Q: The target is an HPr domain-containing protein from Hungatella hathewayi: MMEREVICGLPAGIHARTAVELYCLAKKYSGTMTLEHEGVCSNLLSMLDIMRLNVACGDKVRLAIQSPEETMAMEAIVNYIQGGQL

The starting nanobody, numbered sequentially along its chain, is: QVQLVESGGGLVQPGGSLRLSCAASGSVSTYLSMGWYRQAPGEQRESVASMDVLGTTTYADSVKGRFTISRDNAKNTVALQMNSLKPEDTAVYYCHAEYVEPLKLKDYWGQGTQVTVSS

Here is the predicted structure of the unmutated complex.
């Protein structure tokens, strides 16, 4: 299992289009992937969980991944949340 | 409300080609995926091809290599190019879309377009 704290660099935060893109990105990987913000944990394989996140640009989030692919998944998801392109 | 309108169905000989098109209109929401299902008489509706917001495609095994899904985001349309058609491809083809609305996922379906592959 890998865990990281990440500062959100997406100008619009995580909602609407970015929430859908995050969901679709996470679905490429197997295992357990959660994002925690202000005590609320969200399953990245649940579109509804992601929609309930209230993450703005500059917010700190905690990403936890347990997967055979956890190194690749962590790199891809962290890069996206930090404002990287897809 | 999103409305889906299919076009491009018809009668074609085995080995022929057809191109289906689906235009989405109505309330603007963030789409999750768009694609095609089909249903032959007496059978359950099955997924044929889909494409998500990242452009990731999924195809039924029975159509891989013969069908190609494509999308024009500017026109909010999705197309299905069907090559090397076989009689077993005969079905009503439905456009399907998943949209993200506030705190729910919503599925939309077209009315369907008939594809008949016959000598």
């Amino acid at each position: 299992m890998m865990e990281r704290e990440v500062i959100c660099g997406l100008p619009a935060g995580i909602h609407a289009r970015t929430a859908v893109e995050l969901y679709c990105l996470a679905k490429k990987y197997s295992g357990t992937m959660t994002l925690e913000h202000e005590g609320v944990c969200s399953n990245l394989l649940s579109m509804l969980d992601i929609m309930r996140l209230n993450v703005a640009c500059g917010d700190k989030v905690r990403l936890a991944i347990q997967s055979p692919e956890e190194t690749m998944a962590m790199e891809a998801i962290v890069n996206y949340i930090q404002g990287g392109q897809l | 409300q999103v409305q889906l309108v299919e076009s491009g169905g018809g009668l074609v000989q085995p080995g022929g080609s057809l191109r289906l098109s689906c235009a989405a209109s109505g309330s603007v929401s963030t789409y999750l995926s768009m694609g095609w299902y089909r249903q032959a008489p007496g059978e359950q509706r099955e997924s044929v091809a889909s494409m998500d917001v990242l452009g990731t495609t999924t195809y039924a095994d029975s159509v891989k290599g013969r069908f190609t899904i494509s999308r024009d985001n500017a026109k909010n349309t999705v197309a299905l190019q069907m090559n090397s058609l076989k009689p077993e491809d005969t079905a009503v083809y439905y456009c399907h879309a998943e949209y993200v609305e506030p705190l729910k996922l919503k599925d939309y379906w077209g009315q369907g377009t008939q594809v008949t592959v016959s000598s």

A: Every structure and binding outcome here is a computed prediction rather than a measurement.

Q: Round 1 makes the binder mutations L32→R in CDR1, and P102→V and L103→I in CDR3. L32 rests on target Y23, while the other two graze target M51. Which binds more strongly, the variant or the start?

A: The start is predicted to, by far, and remains the working design. The variant has no reliable pose. A charge at 32 may suit this greasy patch poorly, but the three mutations cannot be separated.

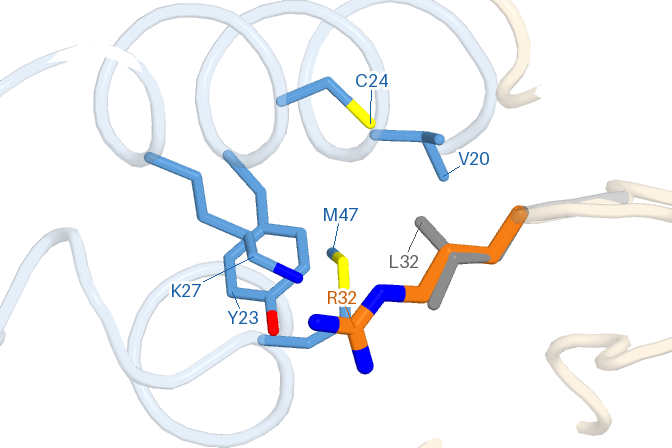
L32→R laid onto the earlier pose, with the old side chain gray, the new one orange and target residues, including V20, Y23 and M47, blue. Only one of the repeated predictions is pictured each time, with dashes for its possible hydrogen bonds; the description keeps to bonds found in a majority of the models.

Q: Round 2 combines T56→I in CDR2 with L103→D and L105→Y. T56 brushes target K28, L103 skims target L48, M51 and R52, and L105 lies against target M47. Better binder, worse or equivalent?

A: Much worse in the prediction, with no dependable placement. Replacing leucines with more polar groups near the target's methionines could contribute.

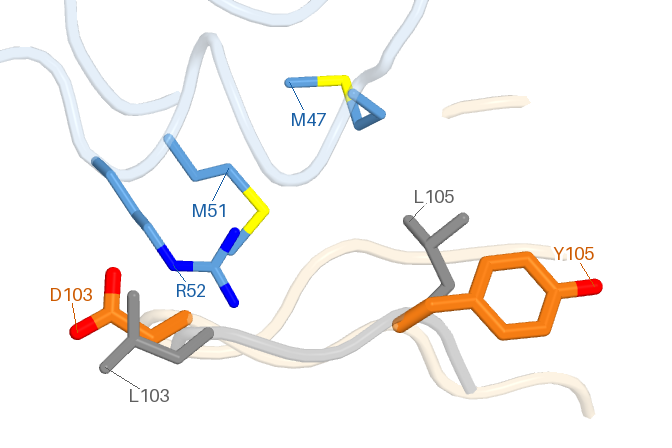
L105→Y and L103→D laid onto the earlier pose, beside target M47, M51 and R52.

Q: Round 3 tries T56→R alone, at that light contact with target K28. How does it compare with the working design?

A: It is expected to underperform badly, and no clear pose emerges. Arginine may be repelled by the lysine, or simply be too long.

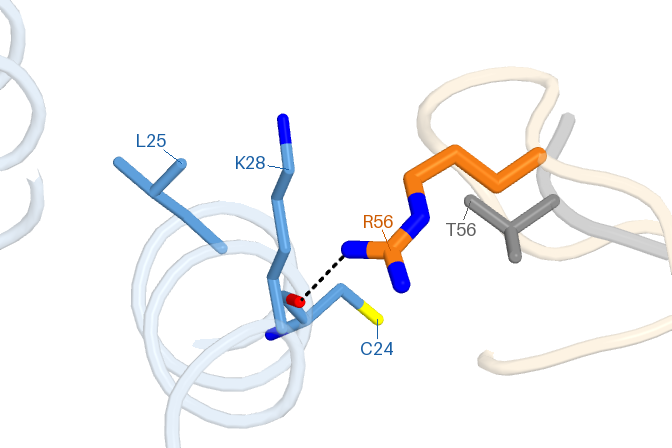
T56→R with target C24, L25 and K28.

Q: Round 4 makes T30→V, V53→M and L105→D. T30 and V53 both meet target R17 and V20, V53 also reaches target E21 and C24, and L105 meets target M47. How does this stack up?

A: Far behind in predicted binding, with its position uncertain. Aspartate is a plausible culprit, being a poor partner for methionine.

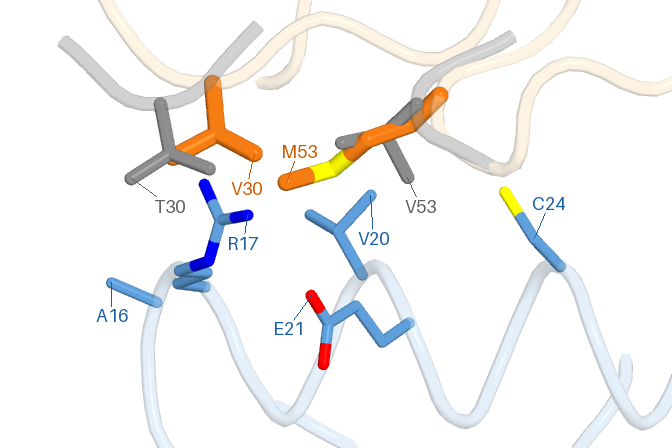
V53→M and T30→V with target R17, V20, E21 and C24.

Q: Round 5 pairs V53→G with L54→V. Both old residues lie on the same target helix, with L54 against target E21, C24, L25 and the loop residue L86. Is that bad news for binding?

A: Yes, very bad as modelled, and no pose is trustworthy. Shrinking both side chains probably removes much of CDR2's packing.

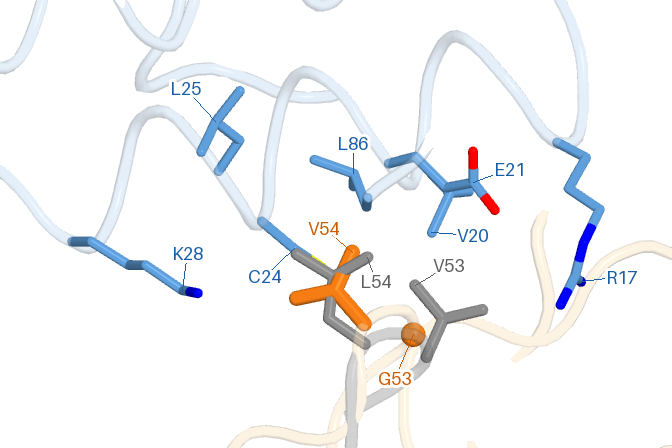
L54→V and V53→G with target V20, E21, C24, L25 and L86.

Q: Round 6 makes D52→L, V53→L and V100→L. D52 and V53 share target C24, and V100 touches target V20, M47 and M51. Does it qualify as an improvement?

A: It doesn't; predicted binding falls steeply, leaving no convincing pose. Three leucines together may crowd the interface.

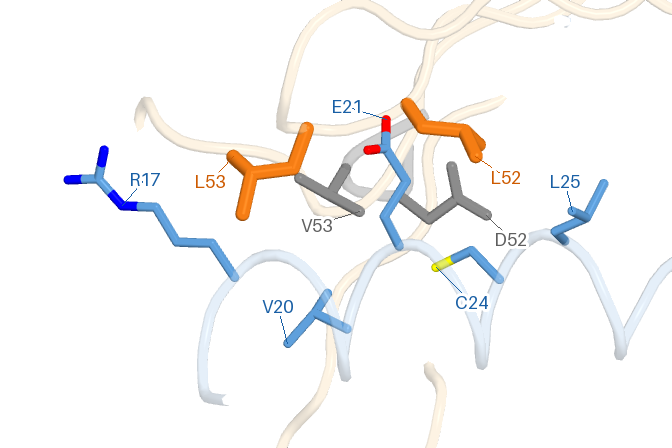
V53→L and D52→L with target V20, E21 and C24.

Q: Round 7 isolates V53→L, where valine spans target R17, V20, E21 and C24. Which is stronger, this or the working design?

A: Neither; they are predicted to be about equivalent, so valine stays. Leucine keeps only target R17 and V20, while binder T56 gains a hydrogen bond to target K28. The previous loss therefore seems to involve the mutations at 52 or 100.

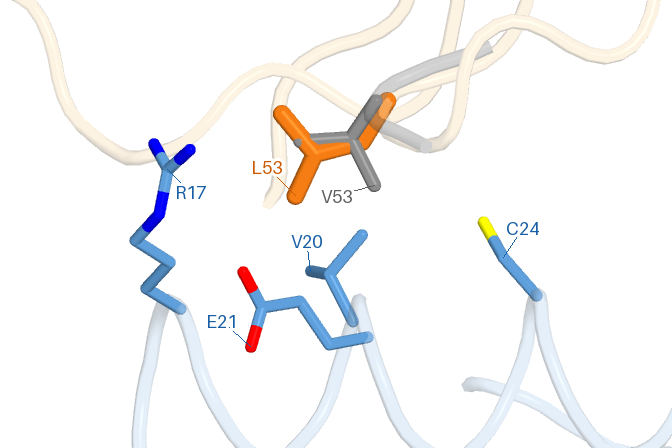
V53→L with target R17, V20, E21 and C24.

Q: Round 8 puts V53→M at that same helix contact and adds P102→L, where proline just reaches target M51. Better, worse or equivalent?

A: Far worse by prediction, without a settled pose. Both variants carrying M53 fare badly, though neither tests it alone.

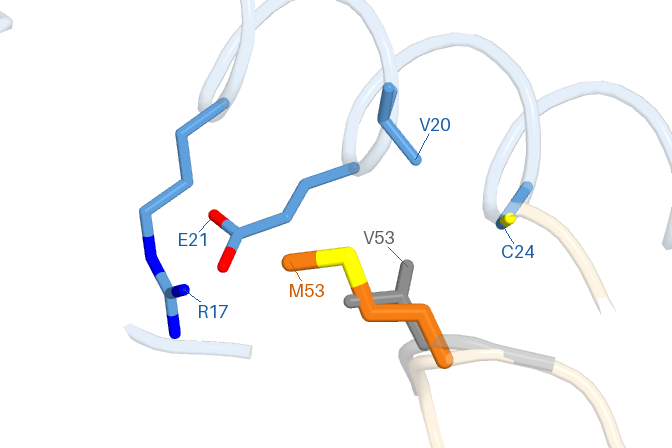
V53→M with target R17, V20, E21 and C24.

Q: Round 9 combines L32→I, at the contact with target Y23, and V53→Y, over target R17, V20, E21 and C24. What is the effect?

A: It is predicted to outperform the start and becomes the working design. I32 keeps target Y23 and adds V20 and M47. Y53 holds target R17, V20 and E21 but not C24, and binder T30 loses target R17. Isoleucine may help by bridging hydrophobic patches, and tyrosine by laying a broad ring on the helix, but neither can be credited alone.

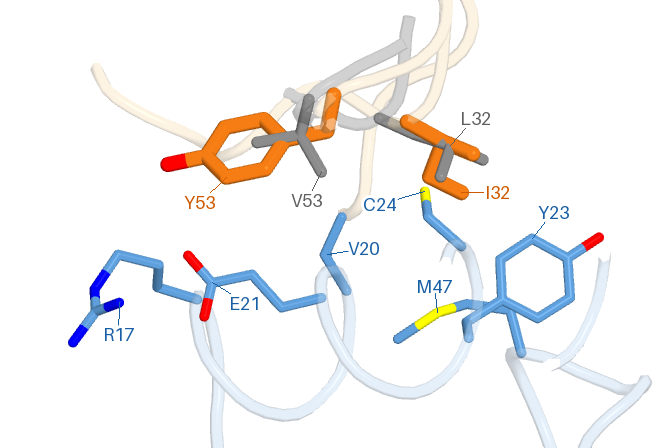
V53→Y and L32→I with target R17, V20, E21, Y23 and M47.

Q: Round 10 makes T30→R and L54→K. T30 now leans on target V20, and L54 on target E21, C24, L25 and L86. Where does this variant stand?

A: Far behind the working design as computed, with no credible pose. Both mutations bring charge into largely nonpolar contacts, which is probably costly.

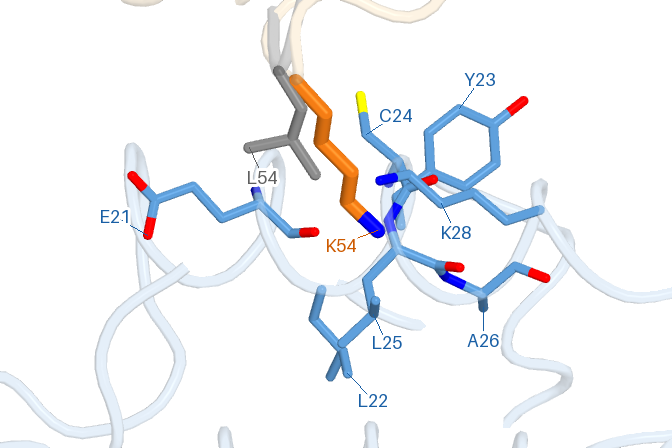
L54→K laid onto the earlier pose, near target E21, C24, L25 and K28.

Q: Round 11 tries L54→I alone, among those same neighbours. Does it hurt?

A: No, predicted binding improves, and I54 joins the working design. It still touches target E21, C24, L25 and L86, so the contacts don't explain the gain. Branching nearer the backbone may fit more snugly.

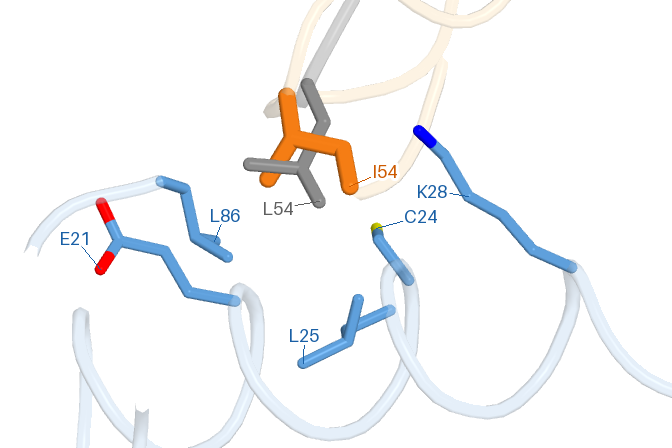
L54→I with target E21, C24, L25 and L86.

Q: Round 12 makes I32→F, I54→F and K104→E. I32 sits on target V20, Y23 and M47, I54 occupies the site around target L25, and K104 grazes target L48 and M51. Does this earn a place?

A: It doesn't; computed binding drops sharply and the pose is unresolved. The rings may be too bulky, although the charge reversal could also matter.

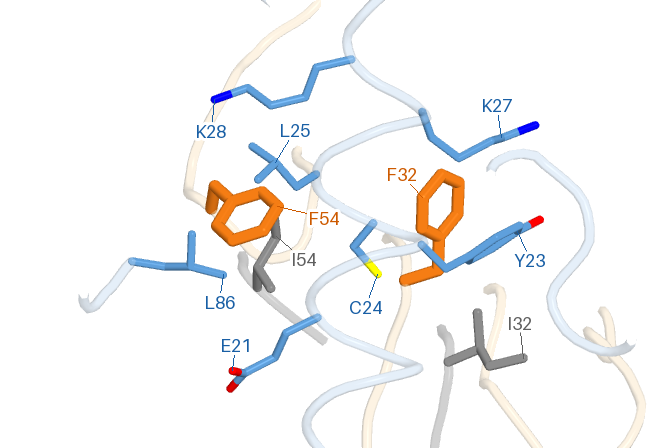
I54→F and I32→F with target Y23, C24, L25 and L86.

Q: Round 13 pairs Y31→I with V100→I. Y31 brushes target V20, and V100 presses on target M47 and M51. Which design binds more strongly?

A: The working design is predicted to. I31 still only brushes target V20, while I100 adds a contact with it. Extra contact evidently guarantees nothing, and the loss could stem from either mutation.

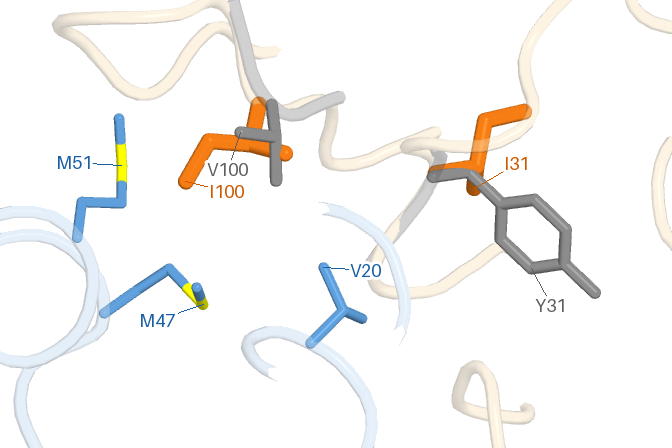
V100→I and Y31→I with target V20, M47 and M51.

Q: Round 14 tries P102→S, where proline now has no lasting target contact. Better, worse or equivalent?

A: Equivalent as modelled, so proline stays. Serine makes no steady contact either, which may explain the tolerance. Binder T56 and L103 settle against target K28 and M51 respectively, without evident benefit.

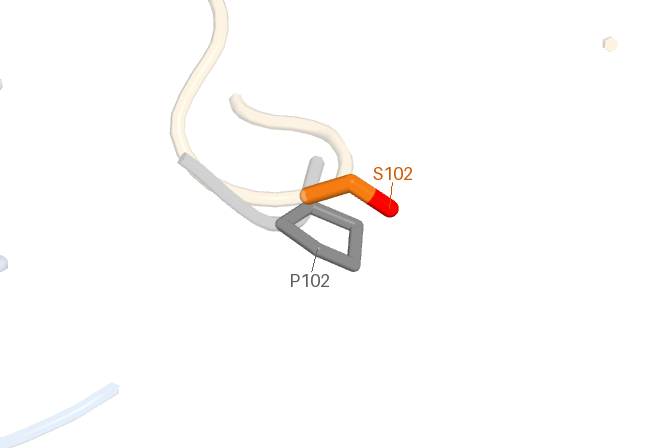
P102→S, with no target residue close enough to draw.

Q: Round 15 combines S29→R, T30→L and L105→I. S29 has no stable target partner, T30 meets target V20, and L105 meets target M47. How does it compare?

A: It is expected to outperform the working design, and all three mutations are kept. L30 covers target A16, R17 and V20, I105 retains target M47, and R29 finds no steady partner. Leucine's wider packing is a plausible cause, though it is not tested alone.

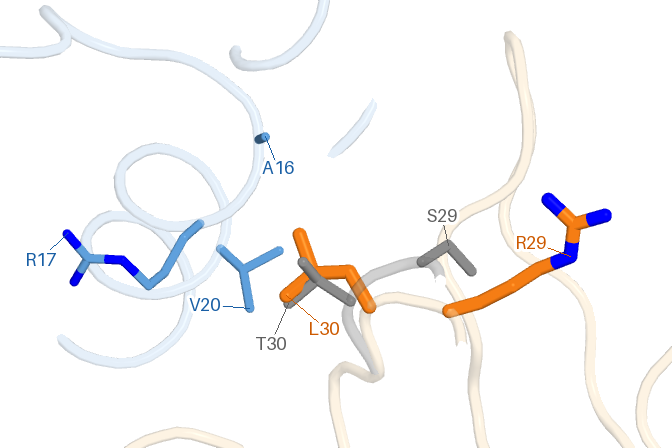
T30→L and S29→R with target A16, R17 and V20.

Q: Round 16 tries Y31→E, where tyrosine skims target V20. Ahead, behind or level?

A: Behind in predicted binding, so tyrosine stays. E31 also skims target V20, binder Y53 gains a hydrogen bond to target R17, and V100 gains packing on target M47. These contacts don't explain the decline. Since both replacements of Y31 accompany losses, its ring may support CDR1's shape.

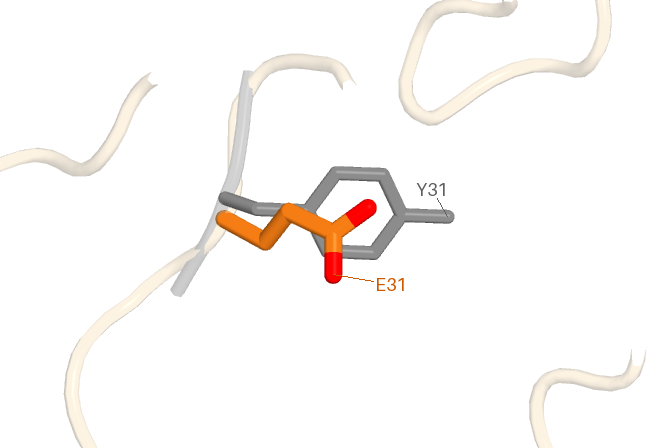
Y31→E, with no target residue close enough to draw.

Q: Which design is best overall?

A: The one from round 15, carrying S29→R, T30→L, L32→I, V53→Y, L54→I and L105→I. Its interface is confidently modelled, and it is predicted to bind far better than the start: QVQLVESGGGLVQPGGSLRLSCAASGSVRLYISMGWYRQAPGEQRESVASMDYIGTTTYADSVKGRFTISRDNAKNTVALQMNSLKPEDTAVYYCHAEYVEPLKIKDYWGQGTQVTVSS

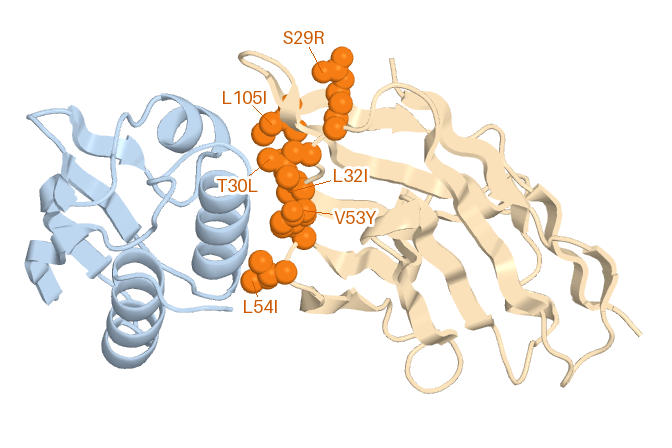
The final complex, with the target pale blue, the binder pale orange and side chains that differ from the start as orange spheres.

Q: What does this target want from a binder?

A: The predictions favor closely fitted, mostly nonpolar packing against its helices. In CDR1, that means leucine at 30 on target A16, R17 and V20, and isoleucine at 32 on target Y23 and M47. In CDR2, they favor tyrosine at 53 across target R17, V20 and E21, and isoleucine at 54 against target E21, C24, L25 and L86, the only gain traced to a single mutation. Binder D52 and T56 remain on target C24 and K28, while aliphatic V100 and I105 cover target M51 and M47.

They disfavor arginine at binder position 56 and glutamate in place of Y31. Less certainly, because those mutations come in groups, they argue against charge at 30, 32, 54 or 105, phenylalanine at 32 and 54, methionine at 53, enlarging V100, and shrinking 53 and 54 together.